# Fitting a nanobody to a YopX domain protein

A binder at this site had to cover the methionine, leucine, valine and tyrosine side chains of adjoining helices and strands without stranding the polar groups among them. The target was a YopX protein domain-containing protein from Eubacteriales, and the binder a 119-residue nanobody. All structures and outcomes described here were computed, not measured.

Target sequence: MREILFKAKQTNNAQWVEGYFFKDGESNCYIQQGDTGLYYLVNPVTVCEFTGFYDTSVRRIFESDILRVWHSEKPEDFTDFLVYFCEPTGSRVAVSLNSKLEVYDLFKLTLAVRYEVVDNAYDNMEKISEVMLNA

Starting binder: QVQLQESGGGLVQAGGSLRLSCAASGTTAPPIFVGWYRQAPGKQREWVAGILLNDYTGYADFVKGRFTISRDNAKNTVFLQMNSLKPEDTAVYYCNRLDPGRLGAPAPWGKGTQVTVSS

Modelled complex:
């Protein structure tokens, strides 16, 4: 059964933490880290939901991650994708970060031999903005 | 099918404020990303500010602290509040957006809105 997990940036140091998301009665947002049980105050606008998929390095793929997908064994032969949820359908999808801006089901990208999380939009919005500028 | 219309520009004295609007038609879904860009005469278009689906905002270094991007999903509109304007901010301002769904193509660039900051 897929766990309902999130990641978000801690308010005090902007570092990512993964785990279980919850709010207290005062509108504070936390992530309880699963392996330590520790609670971290987080910035709610950075909350990213776990997609249920892992990359080929066995890292969890979250909403707003930038996923690098290789088309061959050549290290330069890749496309980067922005992962997001398509709210009307509930689908986990990804858009190519190139001039084509092609949208794929995330599942289809996980059929590649190698794909890895390399960034997140909340760390590198400029990557998205540059693609949009040149698209 | 998405159409973008920028508005709110004008002539303002240095130190003044303007509020730009980016209205979208032809879509009902909230965008994944909206960016404000600007182009001064003789220069390339450059990113100014962006907003992601969860209202996470980002700013180019040259405008950080003076501009604020926000949105009103009910009106399908994104705003750029521009304070403490400088003559260097003189440019045509444009918006663009990345929409969800499988259509893929971004909306065409609009005509933009002119911002002129006098000394």
């Amino acid at each position: 059964m897929r766990e309902i997990l999130f990641k978000a940036k801690q308010t005090n140091n902007a570092q990512w933490v993964e785990g279980y998301f919850f709010k207290d009665g005062e509108s504070n947002c936390y992530i309880q880290q699963g392996d330590t049980g520790l609670y971290y105050l987080v910035n709610p606008v950075t909350v990213c939901e776990f997609t249920g998929f892992y990359d080929t390095s066995v890292r969890r793929i979250f909403e707003s991650d930038i996923l690098r997908v290789w088309h061959s064994e050549k290290p330069e032969d890749f496309t980067d994708f922005l992962v997001y949820f398509c709210e009307p359908t509930g689908s986990r999808v990804a858009v190519s970060l190139n001039s084509k801006l092609e949208v794929y089901d995330l599942f289809k990208l996980t059929l590649a031999v190698r794909y890895e999380v390399v960034d997140n939009a909340y760390d590198n919005m400029e990557k998205i903005s540059e693609v949009m500028l040149n698209a | 099918q998405v159409q973008l219309q920028e508005s709110g520009g004008g002539l303002v004295q240095a130190g003044g404020s303007l509020r730009l609007s980016c209205a979208a038609s032809g879509t009902t879904a909230p965008p994944i990303f909206v960016g404000w860009y600007r182009q001064a005469p003789g220069k390339q278009r450059e990113w100014v500010a962006g907003i992601l689906l969860n209202d996470y905002t980002g700013y180019a270094d040259f405008v950080k602290g003076r501009f604020t991007i926000s949105r009103d999903n009910a009106k399908n509109t994104v705003f750029l509040q521009m304070n403490s304007l400088k003559p260097e901010d003189t440019a045509v301002y444009y918006c663009n957006r990345l929409d969800p769904g499988r259509l893929g193509a971004p909306a065409p660039w609009g005509k933009g809105t002119q911002v002129t900051v006098s000394s």

Numbering ran sequentially along each chain, following no antibody scheme. Each mutant was made from, and compared with, the best binder so far, called the incumbent.

## Leu52Glu, Arg97Lys and Leu98Phe

According to the prediction, this mutant bound far worse than the starting design. Binder Leu52 had rested against target Ala121, Tyr122 and Met125, Leu98 against Val95 and Met132, and Arg97 had grazed Met132. The mutant could not be placed reliably, perhaps because glutamate brought charge to a nonpolar patch or phenylalanine crowded its neighbours.

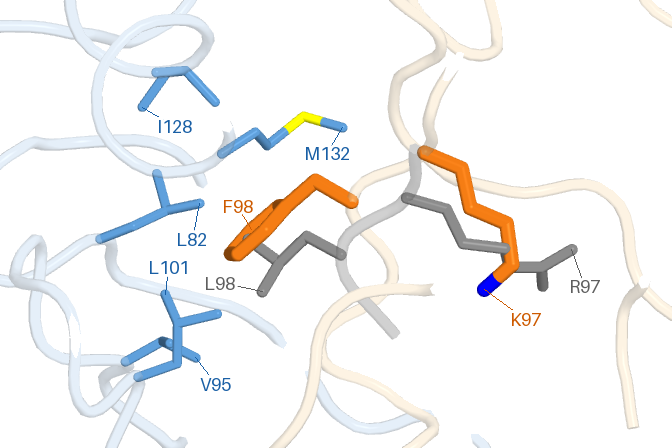
Leu98Phe and Arg97Lys near target Val95 and Met132, with old side chains gray, new ones orange and target residues blue. Each close-up shows one of several predicted models, with close polar atoms joined by dashes; the text counts only contacts that most of the models share.

## Gly50Val and Tyr56Trp

Following Gly50Val and Tyr56Trp, the binder was predicted to bind far less tightly. In CDR2, Gly50 had brushed target Met125, while Tyr56 had covered Val45, Thr46, Tyr122 and Met125 and hydrogen-bonded to the Tyr122 backbone. No dependable complex emerged, and either enlargement may have exceeded the available room.

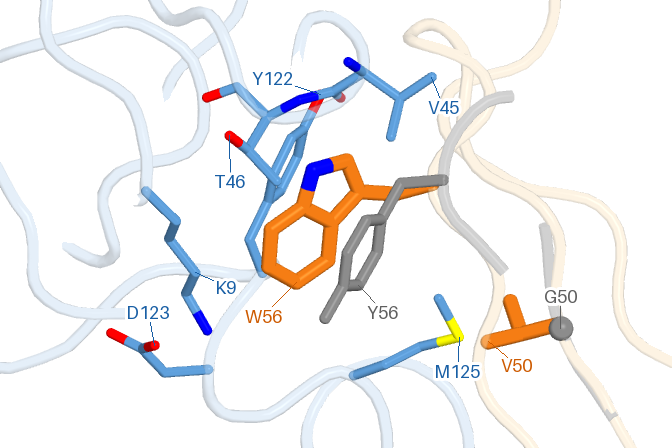
Tyr56Trp and Gly50Val, laid onto the earlier pose, near target Val45, Tyr122 and Met125.

## Ile32Trp, Tyr56Asn and Gly104Glu

This mutant's predicted affinity sank far below the incumbent's. Binder Trp32 added target Leu82 and Val95 to the existing Tyr84 contact, but Asn56 only skimmed the patch that tyrosine had covered, and Glu104 found no steady partner. Binder Asn54 also lost its hydrogen bond to target Tyr122. These losses plausibly outweighed the wider reach of tryptophan.

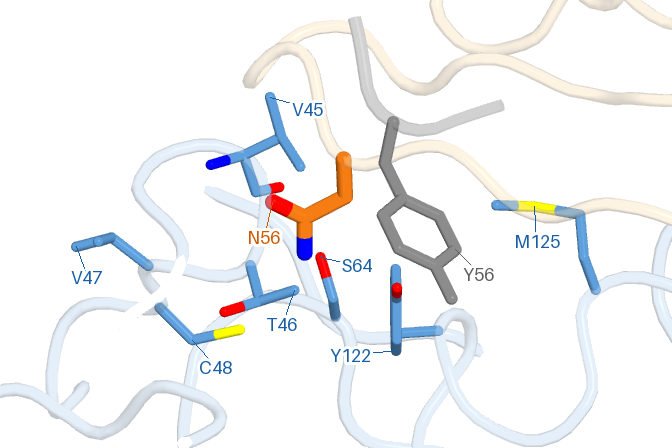
Tyr56Asn near target Val45, Thr46, Tyr122 and Met125.

## Leu52Phe, Asn54Ser and Pro106Ile

Introducing these changes gave tighter predicted binding, and all three were carried forward. Binder Phe52 presented a broad ring to target Ala121, Tyr122 and Met125, leucine's former partners. Ser54 kept the hydrogen bond to target Tyr122 and bonded to the backbone of Val45 instead of Val47. Ile106 retained target Leu101 and added Met132 and Ala135. Greater nonpolar burial probably helped, although no change was isolated.

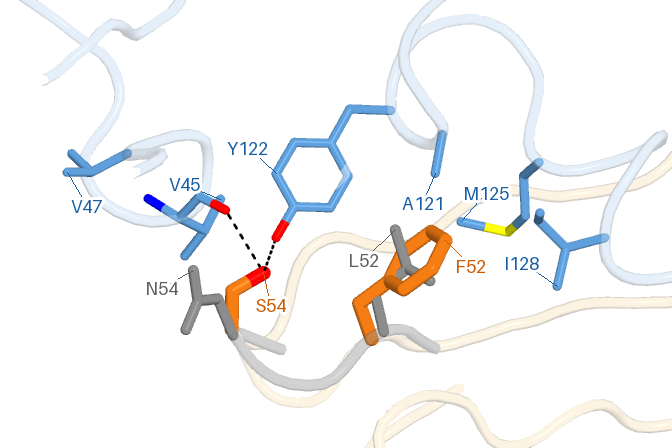
Leu52Phe and Asn54Ser near target Val45, Ala121, Tyr122 and Met125.

## Ile32Tyr and Gly104Ala

With Ile32Tyr and Gly104Ala, the complex was expected to form more readily, and this mutant became the incumbent. In CDR1, Tyr32 kept the contact with target Tyr84, added Leu82 and hydrogen-bonded to Ser64. A ring tipped with a hydroxyl seemed to suit this mixed surface. Binder Ala104, like the glycine, had no stable contact, but may have stiffened CDR3.

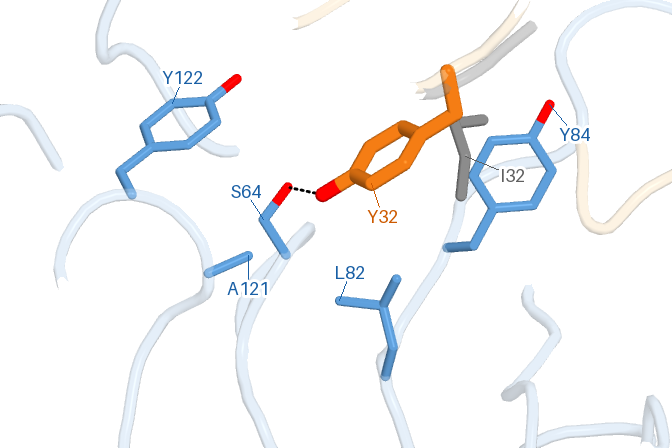
Ile32Tyr near target Ser64, Leu82 and Tyr84.

## Tyr32Phe, Gly50Arg and Gly101Ser

According to the prediction, this mutant bound far worse than the incumbent. Its position on the target was uncertain, but phenylalanine lacked the hydroxyl that had engaged target Ser64, and arginine probably forced bulk and charge against Met125. Binder Gly101 had only grazed target Tyr84.

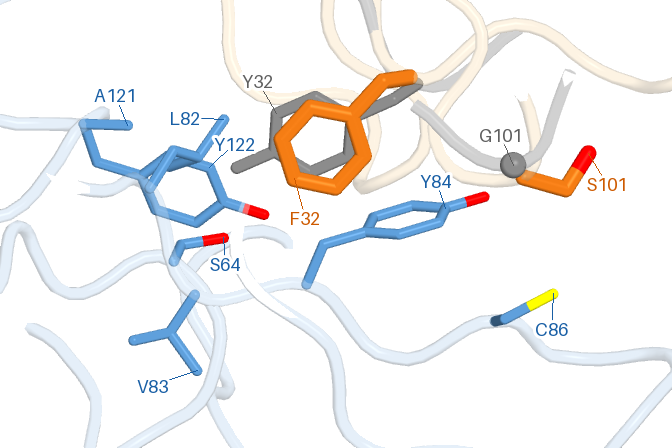
Tyr32Phe and Gly101Ser, laid onto the earlier pose, near target Ser64, Leu82 and Tyr84.

## Ser54Gly, Asp55Ser and Gly58Asn

Following these changes, the binder was expected to bind less tightly. Gly54 gave up serine's hydrogen bonds to target Tyr122 and the Val45 backbone, a likely cost. Binder position 55 remained at the fringe of Val45, and the closer fit of Asn58 against target Met125 evidently did not compensate.

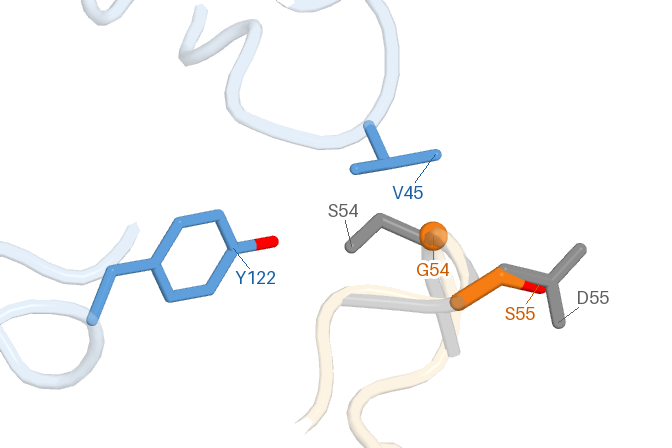
Ser54Gly and Asp55Ser near target Val45 and Tyr122.

## Phe52Trp, Arg97Asn and Gly101Asp

This mutant's computed affinity fell below the incumbent's. Binder Trp52 kept phenylalanine's partners and reached target Ile128, Asp101 hydrogen-bonded to target Tyr84 and met Cys86, and position 97 stayed marginal. These added contacts did not explain the decline, though stripping water from aspartate may have been costly.

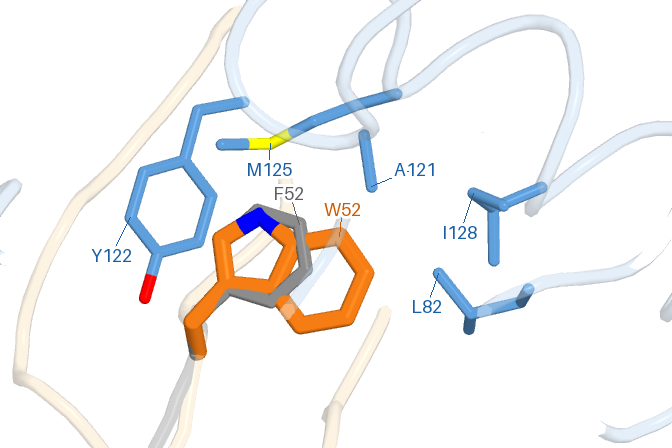
Phe52Trp near target Ala121, Tyr122, Met125 and Ile128.

## Phe33Ser, Thr57Ile and Pro100Ile

Introducing these changes gave far looser predicted binding. Binder Phe33 had lain across target Met125, Ile128 and Met132, whereas serine held none of them. The binder shifted, Ile100 exchanged target Tyr84 for Ile128, and Tyr32 lost its partners. Position 57 still only brushed target Met125. Removing a central aromatic anchor was a plausible cause.

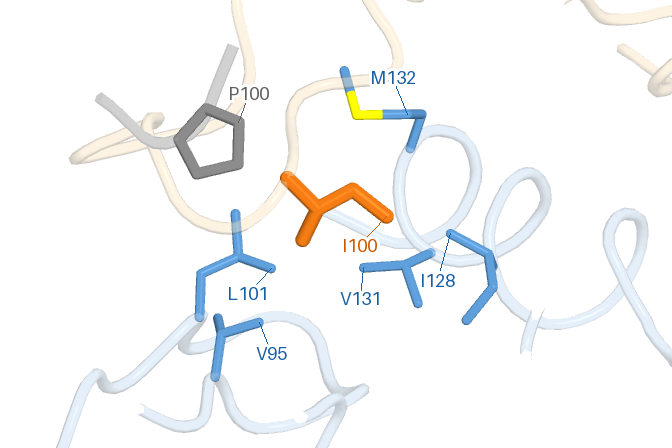
Pro100Ile, with the old binder laid onto the new pose, near target Val95 and Ile128.

## Tyr56Val and Asn96Gln

With Tyr56Val and Asn96Gln, the complex was predicted to form about as readily, and the incumbent was retained. Binder Val56 kept target Val45, Thr46 and Tyr122 but released Met125, while Gln96 settled more fully against Met132. Either a smaller nonpolar residue sufficed at position 56, or the changes offset each other.

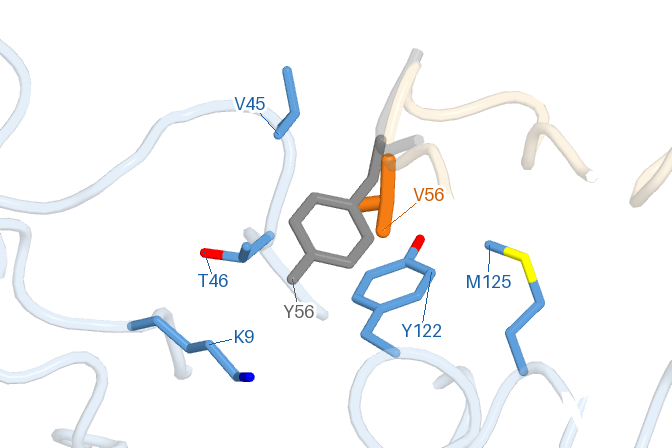
Tyr56Val near target Val45, Thr46, Tyr122 and Met125.

## Ser54Thr, Pro100Ala and Gly101Arg

According to the prediction, this mutant bound worse than the incumbent. Binder Thr54 preserved serine's hydrogen bonds, suggesting that the cost lay in CDR3. There Ala100 largely surrendered proline's hold on target Tyr84 and Val95. Although Leu103 took over those partners and Arg101 reached target Pro88, binder Ala105 and Ile106 both parted from target Leu101.

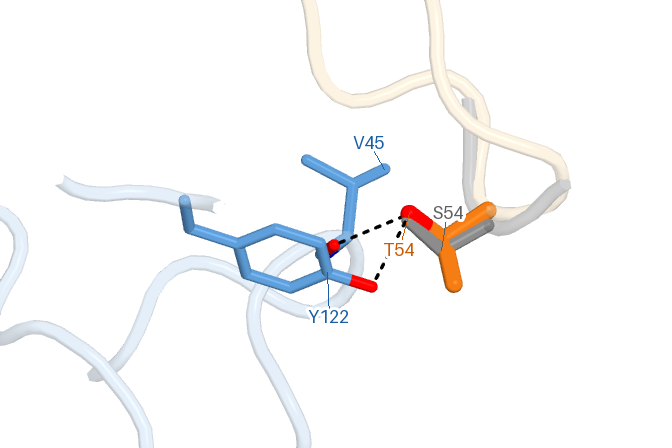
Ser54Thr near target Val45 and Tyr122.

## Tyr32Leu, Ser54Asn and Pro100Leu

Following these changes, the binder was modelled as binding less tightly. Leu32 lost target Ser64 and Tyr84 and scarcely reached Leu82. Binder Asn54 kept serine's hydrogen-bond partners, and Leu100 kept target Tyr84 and Val95, so the missing tyrosine was the likeliest explanation.

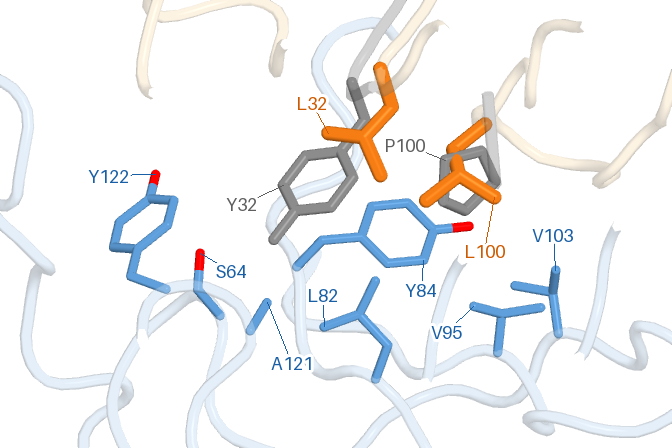
Pro100Leu and Tyr32Leu near target Ser64, Leu82, Tyr84 and Val95.

## Phe52Ile, Asn96Ser and Leu98Asn

This mutant's predicted affinity dropped far below the incumbent's, and no trustworthy arrangement was found. Binder Phe52 had covered target Ala121, Tyr122 and Met125, while Leu98 and, faintly, Asn96 had met Met132. Removing the ring and making position 98 polar may have weakened both nonpolar patches.

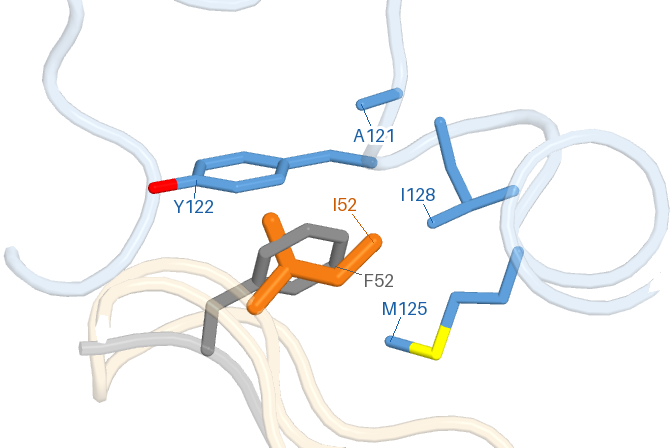
Phe52Ile, laid onto the earlier pose, near target Ala121, Tyr122 and Met125.

## Phe52Leu and Pro100Tyr

Introducing Phe52Leu and Pro100Tyr gave looser computed binding. Binder Leu52 touched the same target residues as phenylalanine, perhaps less fully, and Tyr100 kept target Tyr84 but lost Val95. Binder Gly101 gained a backbone hydrogen bond to Tyr84, while framework Tyr37 lost its bond to target Ser129. Either change could have been responsible.

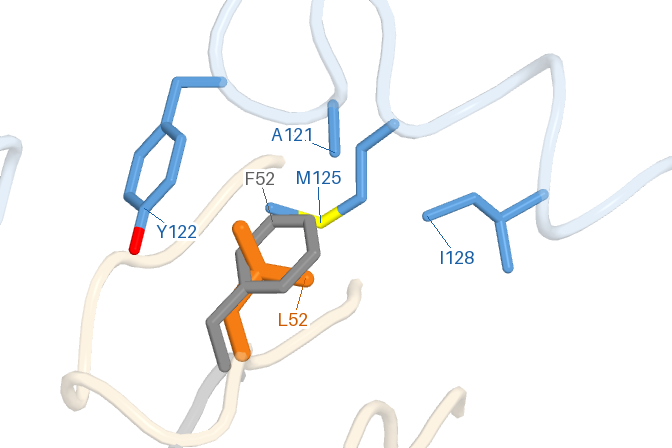
Phe52Leu near target Ala121, Tyr122 and Met125.

## Pro100Leu, Arg102Val and Leu103Thr

With these changes, the complex was predicted to form more readily, and this mutant became the incumbent. Binder Leu100 kept target Tyr84 and Val95, while positions 102 and 103, previously unengaged, brushed target Val103 and nearby residues. The binder's Gly101 backbone bonded to target Tyr84, its Ala104 met Val95 and its Asn96 met Met132, although its Tyr32 and Leu98 withdrew from Tyr84 and Met132, respectively. CDR3 had probably resettled as a whole, and Pro100Leu, also present in an earlier rejected mutant, could not take sole credit.

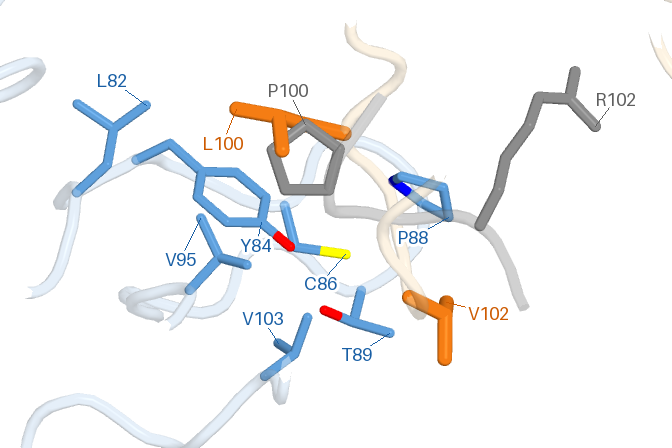
Pro100Leu and Arg102Val near target Tyr84, Cys86, Pro88 and Val95.

## Tyr32Asn and Gly50Arg

According to the prediction, this mutant bound far worse than the incumbent, and it had no reliable placement. Asparagine was probably too short to replace binder Tyr32 against target Ser64 and Leu82, and arginine again may have lacked room beside target Met125.

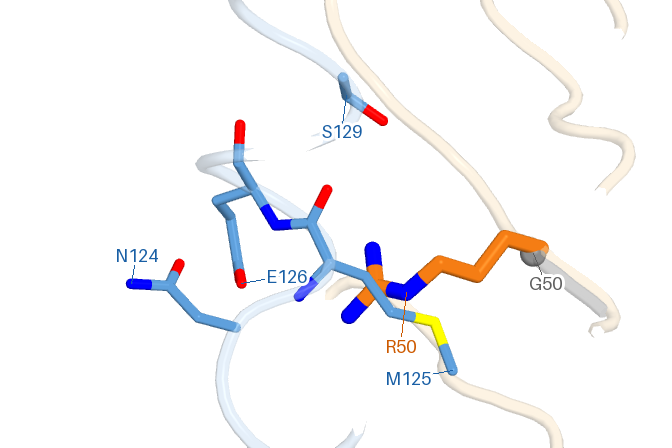
Gly50Arg, laid onto the earlier pose, near target Met125, Glu126 and Ser129.

## Tyr32Leu, Tyr56Phe and Leu98Ala

Following these changes, the binder was expected to bind far less tightly. Leu32 kept target Leu82 but could not bond to Ser64, and Phe56 lost target Lys9. Ala98 lay against target Met132, yet binder Ala104 and Ile106 lost Val95 and Val131, respectively. Leu98, despite its own faint contacts, may have supported the loop.

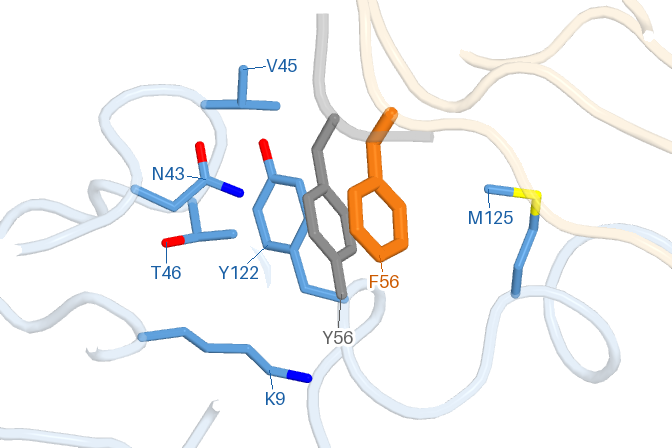
Tyr56Phe near target Lys9, Val45, Tyr122 and Met125.

## Gly58Ala, Leu98Gly and Gly101Asn

This mutant's modelled affinity sank far below the incumbent's. Binder Ala58 pressed closer to target Met125, but Gly98 made no lasting contact, Asn101 lacked the backbone bond to target Tyr84, and Ala104 left target Val95. Adding a flexible glycine in one place and removing one in another plausibly reshaped CDR3.

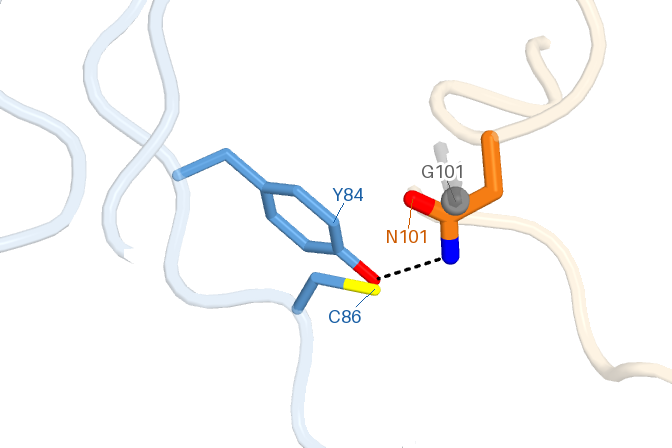
Gly101Asn near target Tyr84 and Cys86.

## The resulting design and the target's preferences

The best design overall carried Ile32Tyr, Leu52Phe, Asn54Ser, Pro100Leu, Arg102Val, Leu103Thr, Gly104Ala and Pro106Ile. It was predicted to bind far better than the starting binder, through a confidently modelled interface.

Final binder: QVQLQESGGGLVQAGGSLRLSCAASGTTAPPYFVGWYRQAPGKQREWVAGIFLSDYTGYADFVKGRFTISRDNAKNTVFLQMNSLKPEDTAVYYCNRLDLGVTAAIAPWGKGTQVTVSS

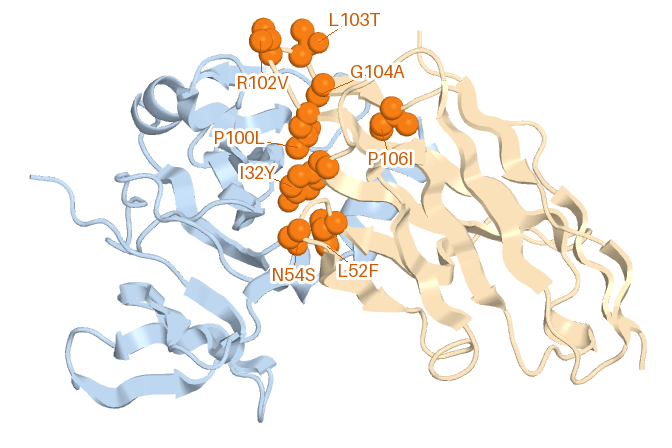
The final complex, with the target pale blue, the binder pale orange and side chains differing from the start as orange spheres.

The predictions favored broad nonpolar cover of the target's helical surface from Ala121 to Leu133. The binder supplied it through aromatic Phe33 and Phe52 and aliphatic Ile106, assisted by framework Tyr37, Arg45, Trp47 and Trp109, which were never varied. Position 56 appeared to need a largely nonpolar side chain, with tyrosine retained and valine tolerated alongside Asn96Gln. Hydroxyls were favored where the surface turned polar, with binder Tyr32 at target Ser64 and Ser54 at target Tyr122 and the Val45 backbone. Over the target's strand residues Tyr84 and Val95, the preferred CDR3 combined aliphatic Leu100 with small Gly101 and Ala104.

Because changes came in groups, the warnings remained inferences. The predictions disfavored enlarging binder Gly50, replacing Leu98 or Gly101, removing the ring at position 32 or 33, and placing glutamate at 52 or asparagine at 56. They generally favored extending the interface only while these anchors and loop supports stayed in place.